An arginine stands in a loop near the start of the bacterial protein TraP, with a second arginine right beside it. Its side chain offers a binder both a positive charge to pair with and a long stem to lie against. TraP is the target here, and the binder is a nanobody.

Target sequence: MSGPTMAPVDGRRELKPEGHELLLIANESRLLDKVVNGAWQSNYIGSRGGLPKGLYDLTGAERPGKTGATKSFEGNVLHVDKKHVYQLQSNDKGKSNMVRHDLSLYKSPPDIGSMTKVDYVRGAGQVVGREQTLER

Starting nanobody: QVQLVESGGGLVQAGGSLRLSCAASGSISGIYLMGWYRQAPGKERELVAAISVSTSKTYYADSVKGRFTISRDNAKNTVYLQMNSLKPEDTAVYYCAALDLQSFTDYWGQGTQVTVSS

The two are predicted to dock like this:
């Protein structure tokens, strides 16, 4: 009957630099994990809302605007903060990547769980189509 | 595999208190977060409180903040929910839950009934 010990060998659980943020979706909840004073802290930020379970690296998300990407990104919004929209991009292989877009590309902050598409040409992004309306 | 066993539910009058316990056993080394959820008849399961295994930071639903306290005993692999100032709207089946970070698997106990009479 040993105490519960979180194994450090889980790459998602390894300590990151101060301020590093992860989004944890599990237990019907969304939690924001952040490194504060050298330790992970978890804050509840909302219900799961049908979003895929996982541990998503927000700080390490792909940044098409910074990398100068020419590419289309499509998928669900998982998180929105004061500066960025975080999207889970689905690909043909079933493996998904976290991408962040400047919030300024949007007329208004999109809803968590909505589908969004952002096209980039050499790092200049443009949101395509309806971003906040659930289509029937 | 992780097994979660809840105990401590029961019938209590409004304004009363109960303490729920959840003992975890099995392959528990990957557990990152433990918590309590509740489900009232005809309603969706909702978070009540959670505690981080690594930092002991706690989280509470707004509806229970100031009345409920989650805590953890590392030596016993047990999480507790102290429920004070109970209200009839707290009536529900309370489920212990644990998240295994390696497998991204949610483990759930079978639930314990809490009934608060007016």

All structures and effects described here come from computation, not from experiment. Residues are numbered sequentially along each chain, without an antibody numbering scheme, and CDR1, CDR2 and CDR3 are the nanobody's variable loops. A script picks the replacements, always in the binder, and makes them on the running best. At first that is the starting nanobody, which the model cannot place reliably on TraP.

## Design 1: F104N

The F104N replacement seems to hurt predicted binding. It trades an aromatic ring in CDR3 for a small polar amide. Neither version has a dependable position on the target, so contacts cannot explain the difference. F104 stays.

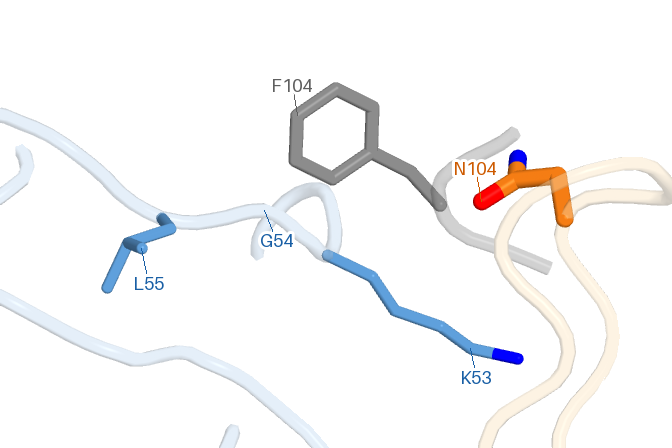
F104N near target K53, G54 and L55, with the old side chain in gray, the new one in orange and the target's residues in blue. Each close-up shows one of several predicted models, with close polar atoms joined by dashes; some don't hold up in repeat predictions, and the text doesn't count them.

## Design 2: F104K

The F104K variant is compared with the running best, and its predicted binding is worse. Lysine puts a flexible, positively charged chain in place of the ring. The binding geometry is again too uncertain to show why this matters, and the starting nanobody remains the running best.

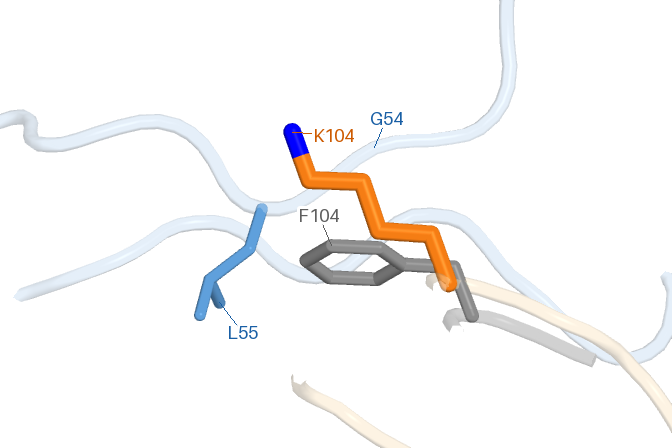
F104K with target G54 and L55.

## Design 3: Y59L

With Y59L installed, the nanobody is predicted to be a superior binder. It now settles into a credible position, with L59 of CDR2 resting against L31 and S42 on the target's strands. A compact, nonpolar side chain plausibly suits the target's leucine better than a long tyrosine does. Y59L is carried forward.

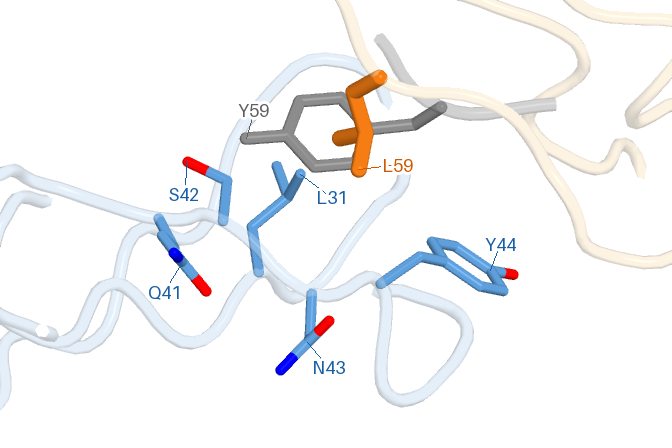
Y59L with target L31, Q41, S42, N43 and Y44.

## Design 4: S54V

S54V: a worse binder, by prediction. In the running best, S54 of CDR2 only grazes V9 and D10 in the target's early loop. With the branched, nonpolar valine, the model no longer places the nanobody reliably. Such faint original contacts do little to explain this, and the serine is kept.

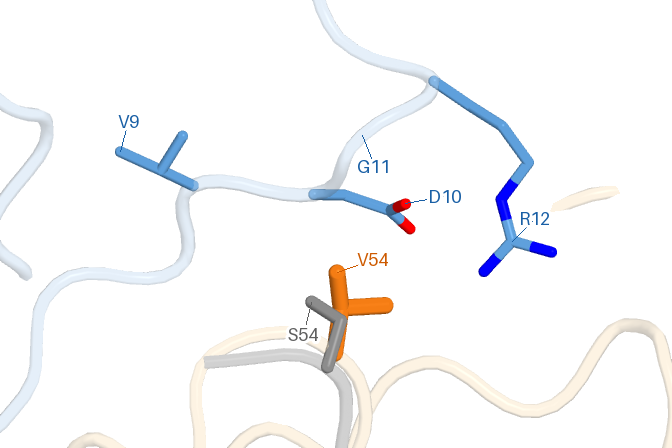
S54V beside target V9, D10, G11 and R12.

## Design 5: S52F

The S52F replacement seems to help in the model. The CDR2 serine merely brushes target D10, whereas phenylalanine reaches target S42 and lies against it. A hydrogen bond from binder E44 to target S47 disappears, but the surface covered by the ring apparently outweighs it. This design becomes the running best.

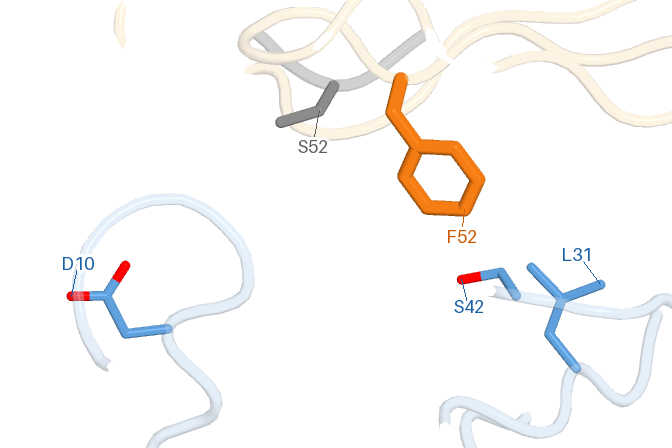
S52F with target D10, L31 and S42.

## Design 6: A98K+F104Q

Set against the running best, A98K+F104Q has far worse predicted binding. Both positions are in CDR3. Beforehand, the backbone of A98 hydrogen-bonds to target N27, and F104 covers target L24, A26, K53 and G54. Afterwards, the nanobody has no well-defined placement.

Lysine may crowd a close backbone approach, or glutamine may cover the largely nonpolar patch poorly. The two effects cannot be separated, and both replacements are dropped.

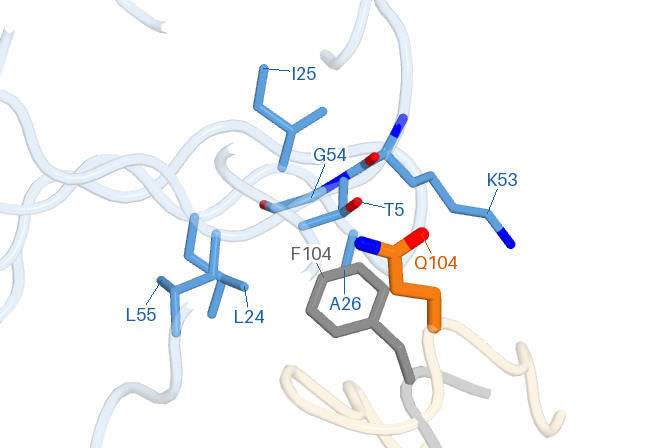
F104Q, with the variant laid onto the earlier design's pose, near target L24, A26, K53 and G54.

## Design 7: S54F+T55D

With S54F+T55D in place, the nanobody is expected to be a far superior binder. In CDR2, S54 had rested on target R12, and T55 had no consistent partner. Now F54 lies against target R13, while D55 forms a salt bridge, a pairing of opposite charges, with R12. Binder F52 also meets R12, and binder Y32 hydrogen-bonds to that arginine's backbone.

This is chemistry that arginines welcome: rings along their length and a carboxylate at the tip. The replacements share the credit, and both are carried forward.

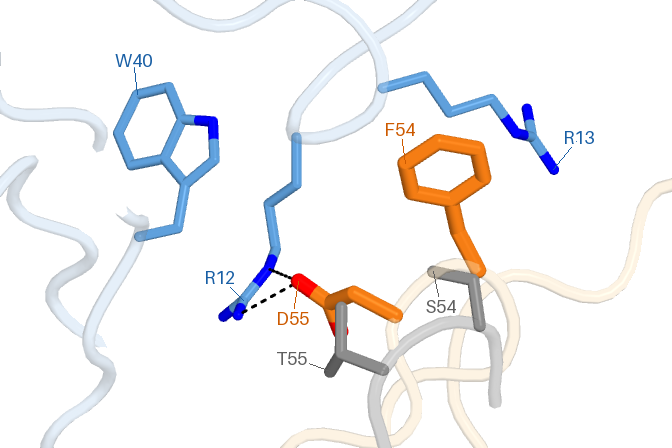
S54F+T55D with target R12, R13 and W40.

## Design 8: L59Y

L59Y: a worse predicted binder. The restored tyrosine leaves target L31 and S42 for target Y44. Binder Y32 finds new hydrogen bonds to target D33 and S42, and binder K57 finds one to the S42 backbone.

However, the arginine loop loses its hydrogen bond from Y32 and its packing with binder F52 and F54. The longer side chain seems to shift the nanobody away from more valuable contacts, so L59 stays.

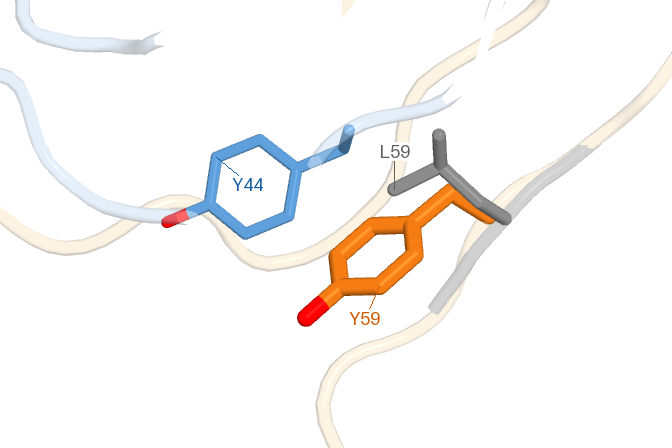
L59Y near target Y44, with the old binder laid onto the new pose.

## Design 9: Y32D+L99Q

The Y32D+L99Q pair seems to hurt modelled binding. In CDR1, Y32 had covered target G11 and R12 and bonded to the R12 backbone; aspartate instead forms a salt bridge with target R13. In CDR3, Q99 keeps target A26 and bonds to the backbone of target N27, but gives up leucine's contact with target L24.

Binder F104 also loses L24, although F52 picks it up, and binder L101 loses target L55. The new polar contacts probably fail to repay the lost packing. Neither replacement is kept.

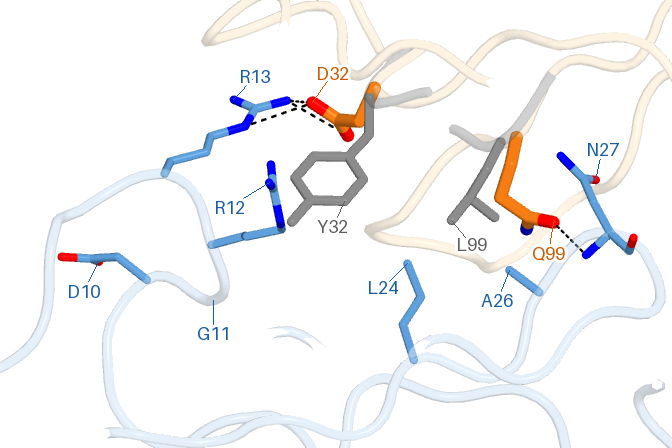
Y32D+L99Q with target G11, R12, R13, L24, A26 and N27.

## Design 10: F54Y+F104H

When F54Y+F104H is weighed against the running best, its computed binding is far worse. F54 had lain on target R13, but tyrosine only skims R12. F104 had spread over target L24, K53, G54 and L55, but histidine makes just glancing contact with K53 and G54.

Both new side chains are more polar rings, and two separate parts of the interface loosen together. Which matters more is unresolved, and the pair is discarded.

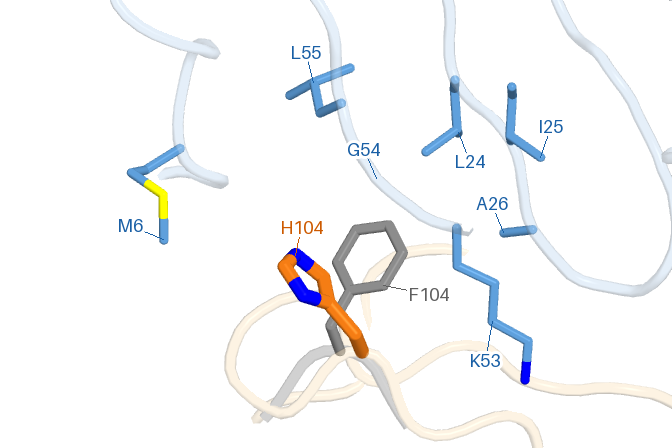
F104H with target L24, K53, G54 and L55.

## Design 11: F52I+K57A+L99N

With F52I+K57A+L99N installed, the model predicts an inferior binder. I52 still touches target R12 but no longer reaches S42. Position 57 in CDR2 hardly engages target R12 and W40, whether lysine or alanine. N99 hydrogen-bonds to target N27 but lets go of L24.

Binder Y32 gains L24 while losing its bond to the R12 backbone, and binder F104 slips off target L24 and L55. Thinner packing is a likely cause, though no single replacement can be blamed. The running best stands.

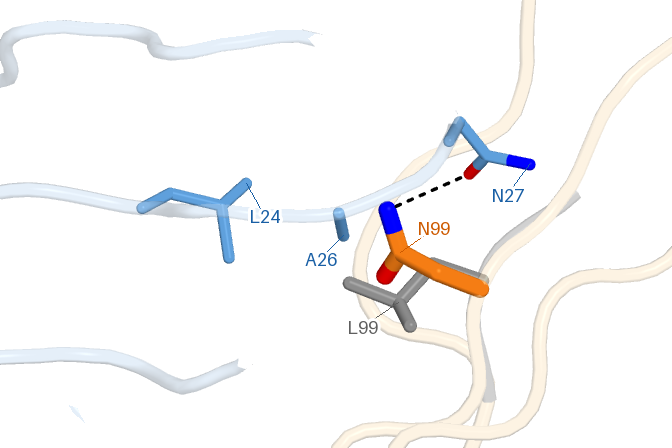
L99N with target L24, A26 and N27.

## Design 12: M34R+K57F

M34R+K57F: a better binder, as modelled. Position 34 in CDR1 has no lasting contact with TraP before or after. At 57, a lysine that scarcely reached target R12 and W40 gives way to a ring that packs against target R12, Q41 and S42.

Removing a positive charge near an arginine and adding a broad surface both make chemical sense. The contacts therefore point to F57, although it is not tested alone. Both replacements go forward.

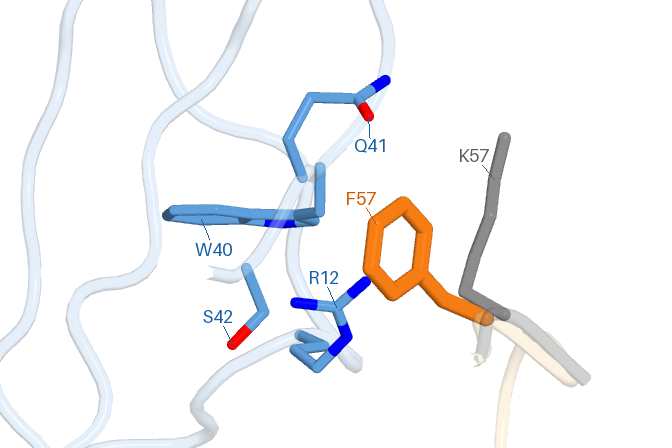
K57F with target R12, W40, Q41 and S42.

## Design 13: L59Y

The L59Y replacement, made on this newer background, again seems to hurt predicted binding. Tyrosine moves off target S42 and onto N43 and Y44. Binder Y32 switches from target R12 to R13, and binder F52 loses R12, while F54 picks up target G11.

As in design 8, a change at 59 disturbs the hold on the arginine loop. This strengthens the inference that leucine helps position the whole nanobody, and it is retained.

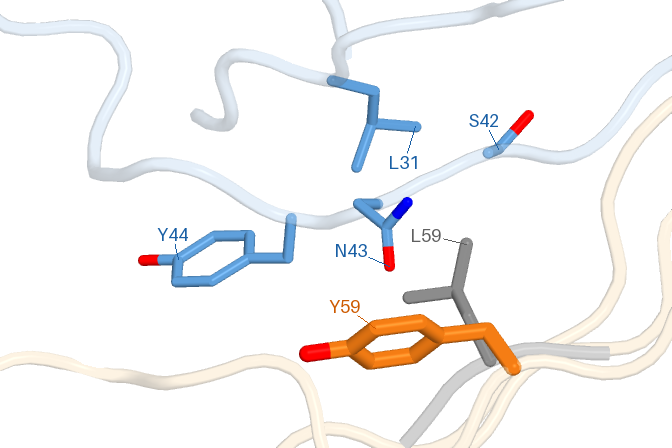
L59Y with target L31, S42, N43 and Y44.

## Design 14: F54G+F57N+F104N

The F54G+F57N+F104N variant is judged against the running best, and its predicted binding is worse. G54 of the binder trades packing on target R13 for a backbone hydrogen bond with target G11. N57 bonds to the backbone of target W40, abandoning R12, Q41 and S42. N104 adds a bond to the backbone of target K53, but leaves the neighboring nonpolar patch.

Binder Y32 and F52 move from R12 to R13, which also pairs with binder D55. Hydrogen bonds apparently cannot make up for removing all these rings at once, and the design is set aside.

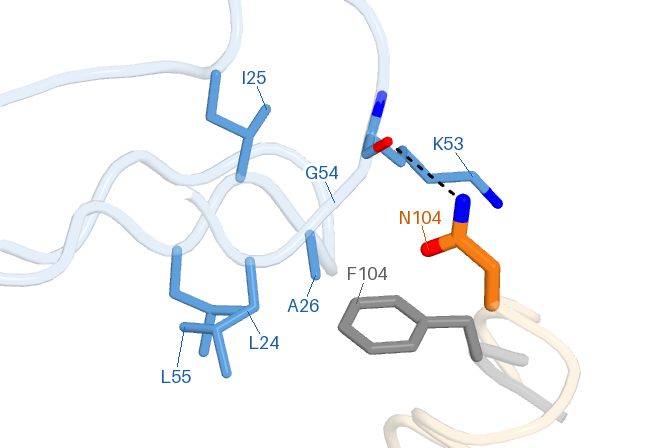
F104N with target L24, A26, K53, G54 and L55.

## Design 15: Q102E

With Q102E installed, the nanobody is predicted to be a roughly equivalent binder. Neither the CDR3 glutamine nor the glutamate holds a steady contact with TraP. A charge without a partner presumably has little to offer, and the running best is unchanged.

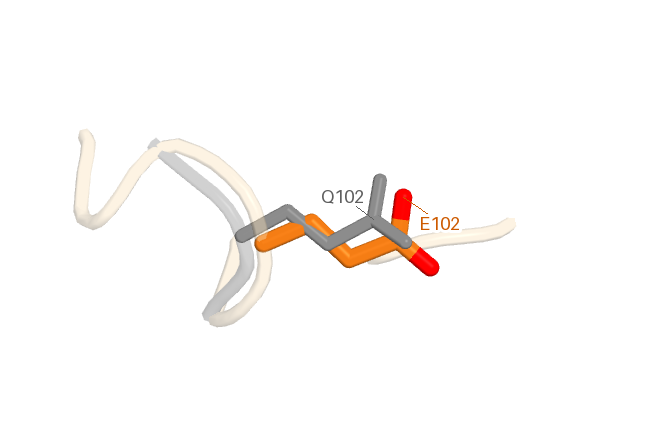
Q102E, with no target residue close enough to be drawn.

## Design 16: F52I+F104N

F52I+F104N: a far worse binder in the prediction. I52 leaves target R12 and S42 for W40 and Q41. N104 only brushes target I25, K53 and G54, without the broad packing of F104 or its backbone bond to K53.

Binder Y32 shifts from target R12 to R13, and binder F54 from R13 to D10. Weakening the CDR2 and CDR3 contacts together may let the interface slide. Both phenylalanines stay.

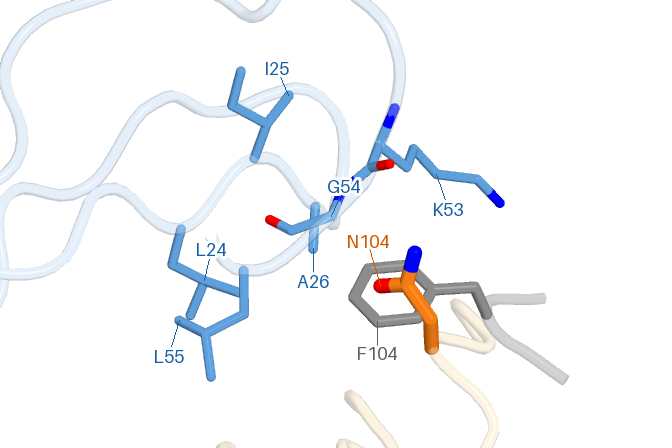
F104N with target L24, I25, A26, K53, G54 and L55.

## Design 17: L99W+Q102E+F104N

The L99W+Q102E+F104N combination seems to help computed binding. W99 keeps target L24 and A26 and extends to target G54. E102 now forms a salt bridge with target R13. N104 rests on target K53 and hydrogen-bonds to its backbone.

Elsewhere, binder Y32 gains target L55, and binder L33 gains target L31. Framework residue Y37 moves its hydrogen bond from the backbone of target N27 to that of E28, and binder D106 is relieved of a close approach to the like-charged E28.

F104N hurt the prediction in design 1, and Q102E did little in design 15, so context matters. Tryptophan plausibly takes over much of the patch F104 covered, leaving asparagine free for a polar role. All three are carried forward, with none singled out as the cause.

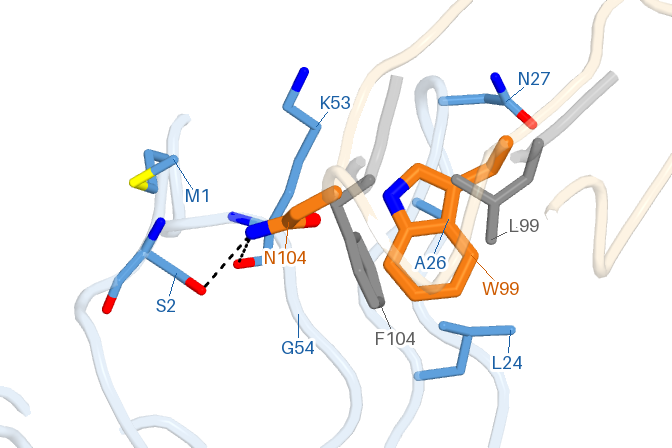
F104N+L99W with target L24, A26, N27, K53 and G54.

## Design 18: G30K

Compared with the running best, G30K has about the same predicted binding. The CDR1 glycine has no regular target contact, and lysine only just reaches target R13. The salt bridge between binder E102 and R13 disappears, perhaps because of the added positive charge. Since the outcome hardly moves, that bridge may contribute little. G30K is not adopted.

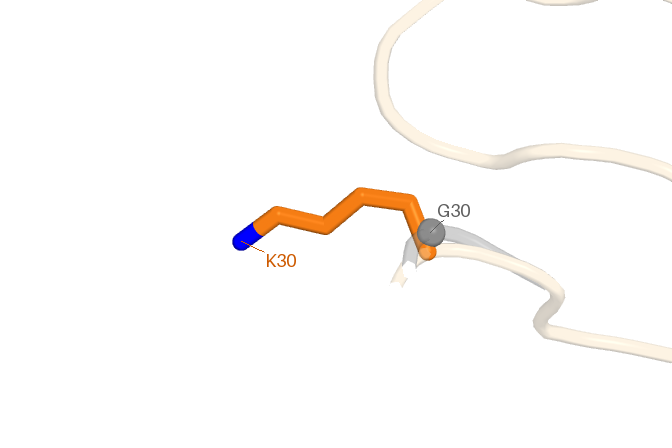
G30K, with no target residue near enough to be shown.

## What TraP wants from a binder

The best design overall is design 17, which carries M34R+S52F+S54F+T55D+K57F+Y59L+L99W+Q102E+F104N. Its predicted binding is far better than that of the starting nanobody, and its interface is modelled with confidence.

Final nanobody: QVQLVESGGGLVQAGGSLRLSCAASGSISGIYLRGWYRQAPGKERELVAAIFVFDSFTLYADSVKGRFTISRDNAKNTVYLQMNSLKPEDTAVYYCAAWDLESNTDYWGQGTQVTVSS

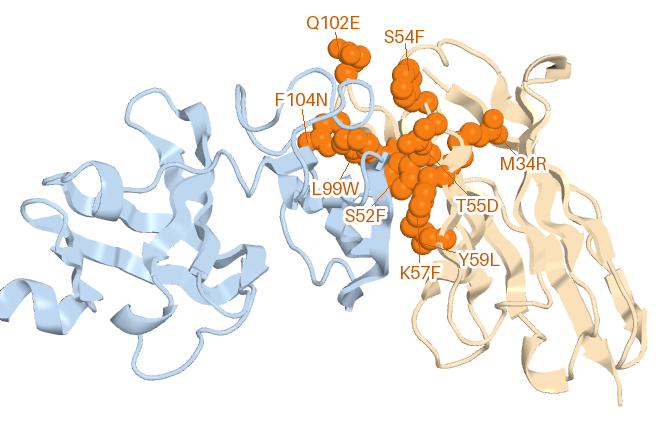
The whole final complex, with the target in pale blue, the binder in pale orange and the side chains that differ from the start as orange spheres.

The predictions favor surrounding target R12 and R13 with aromatic rings and a well-placed acid. Binder Y32, F52, F54 and F57 supply the rings, and D55 pairs with R12. E102 pairs with R13 but looks less important. Next door, target L31 and S42 suit a compact leucine at binder position 59.

Around target L24, A26 and G54, the predictions favor a large hydrophobic side chain from CDR3, either F104 or W99. With tryptophan at 99, an asparagine at 104 can serve target K53. The final model also has binder D106 bonding to target N27 and K53, the A98 backbone bonding to N27, and framework residues Y37, R45 and W108 resting against target E28.

The changes to avoid, by these predictions, are tyrosine at 59, small polar residues at 99, and removing F104 with nothing to cover its patch. Designs that give up packing around target R12 for scattered hydrogen bonds also fare worse in the model.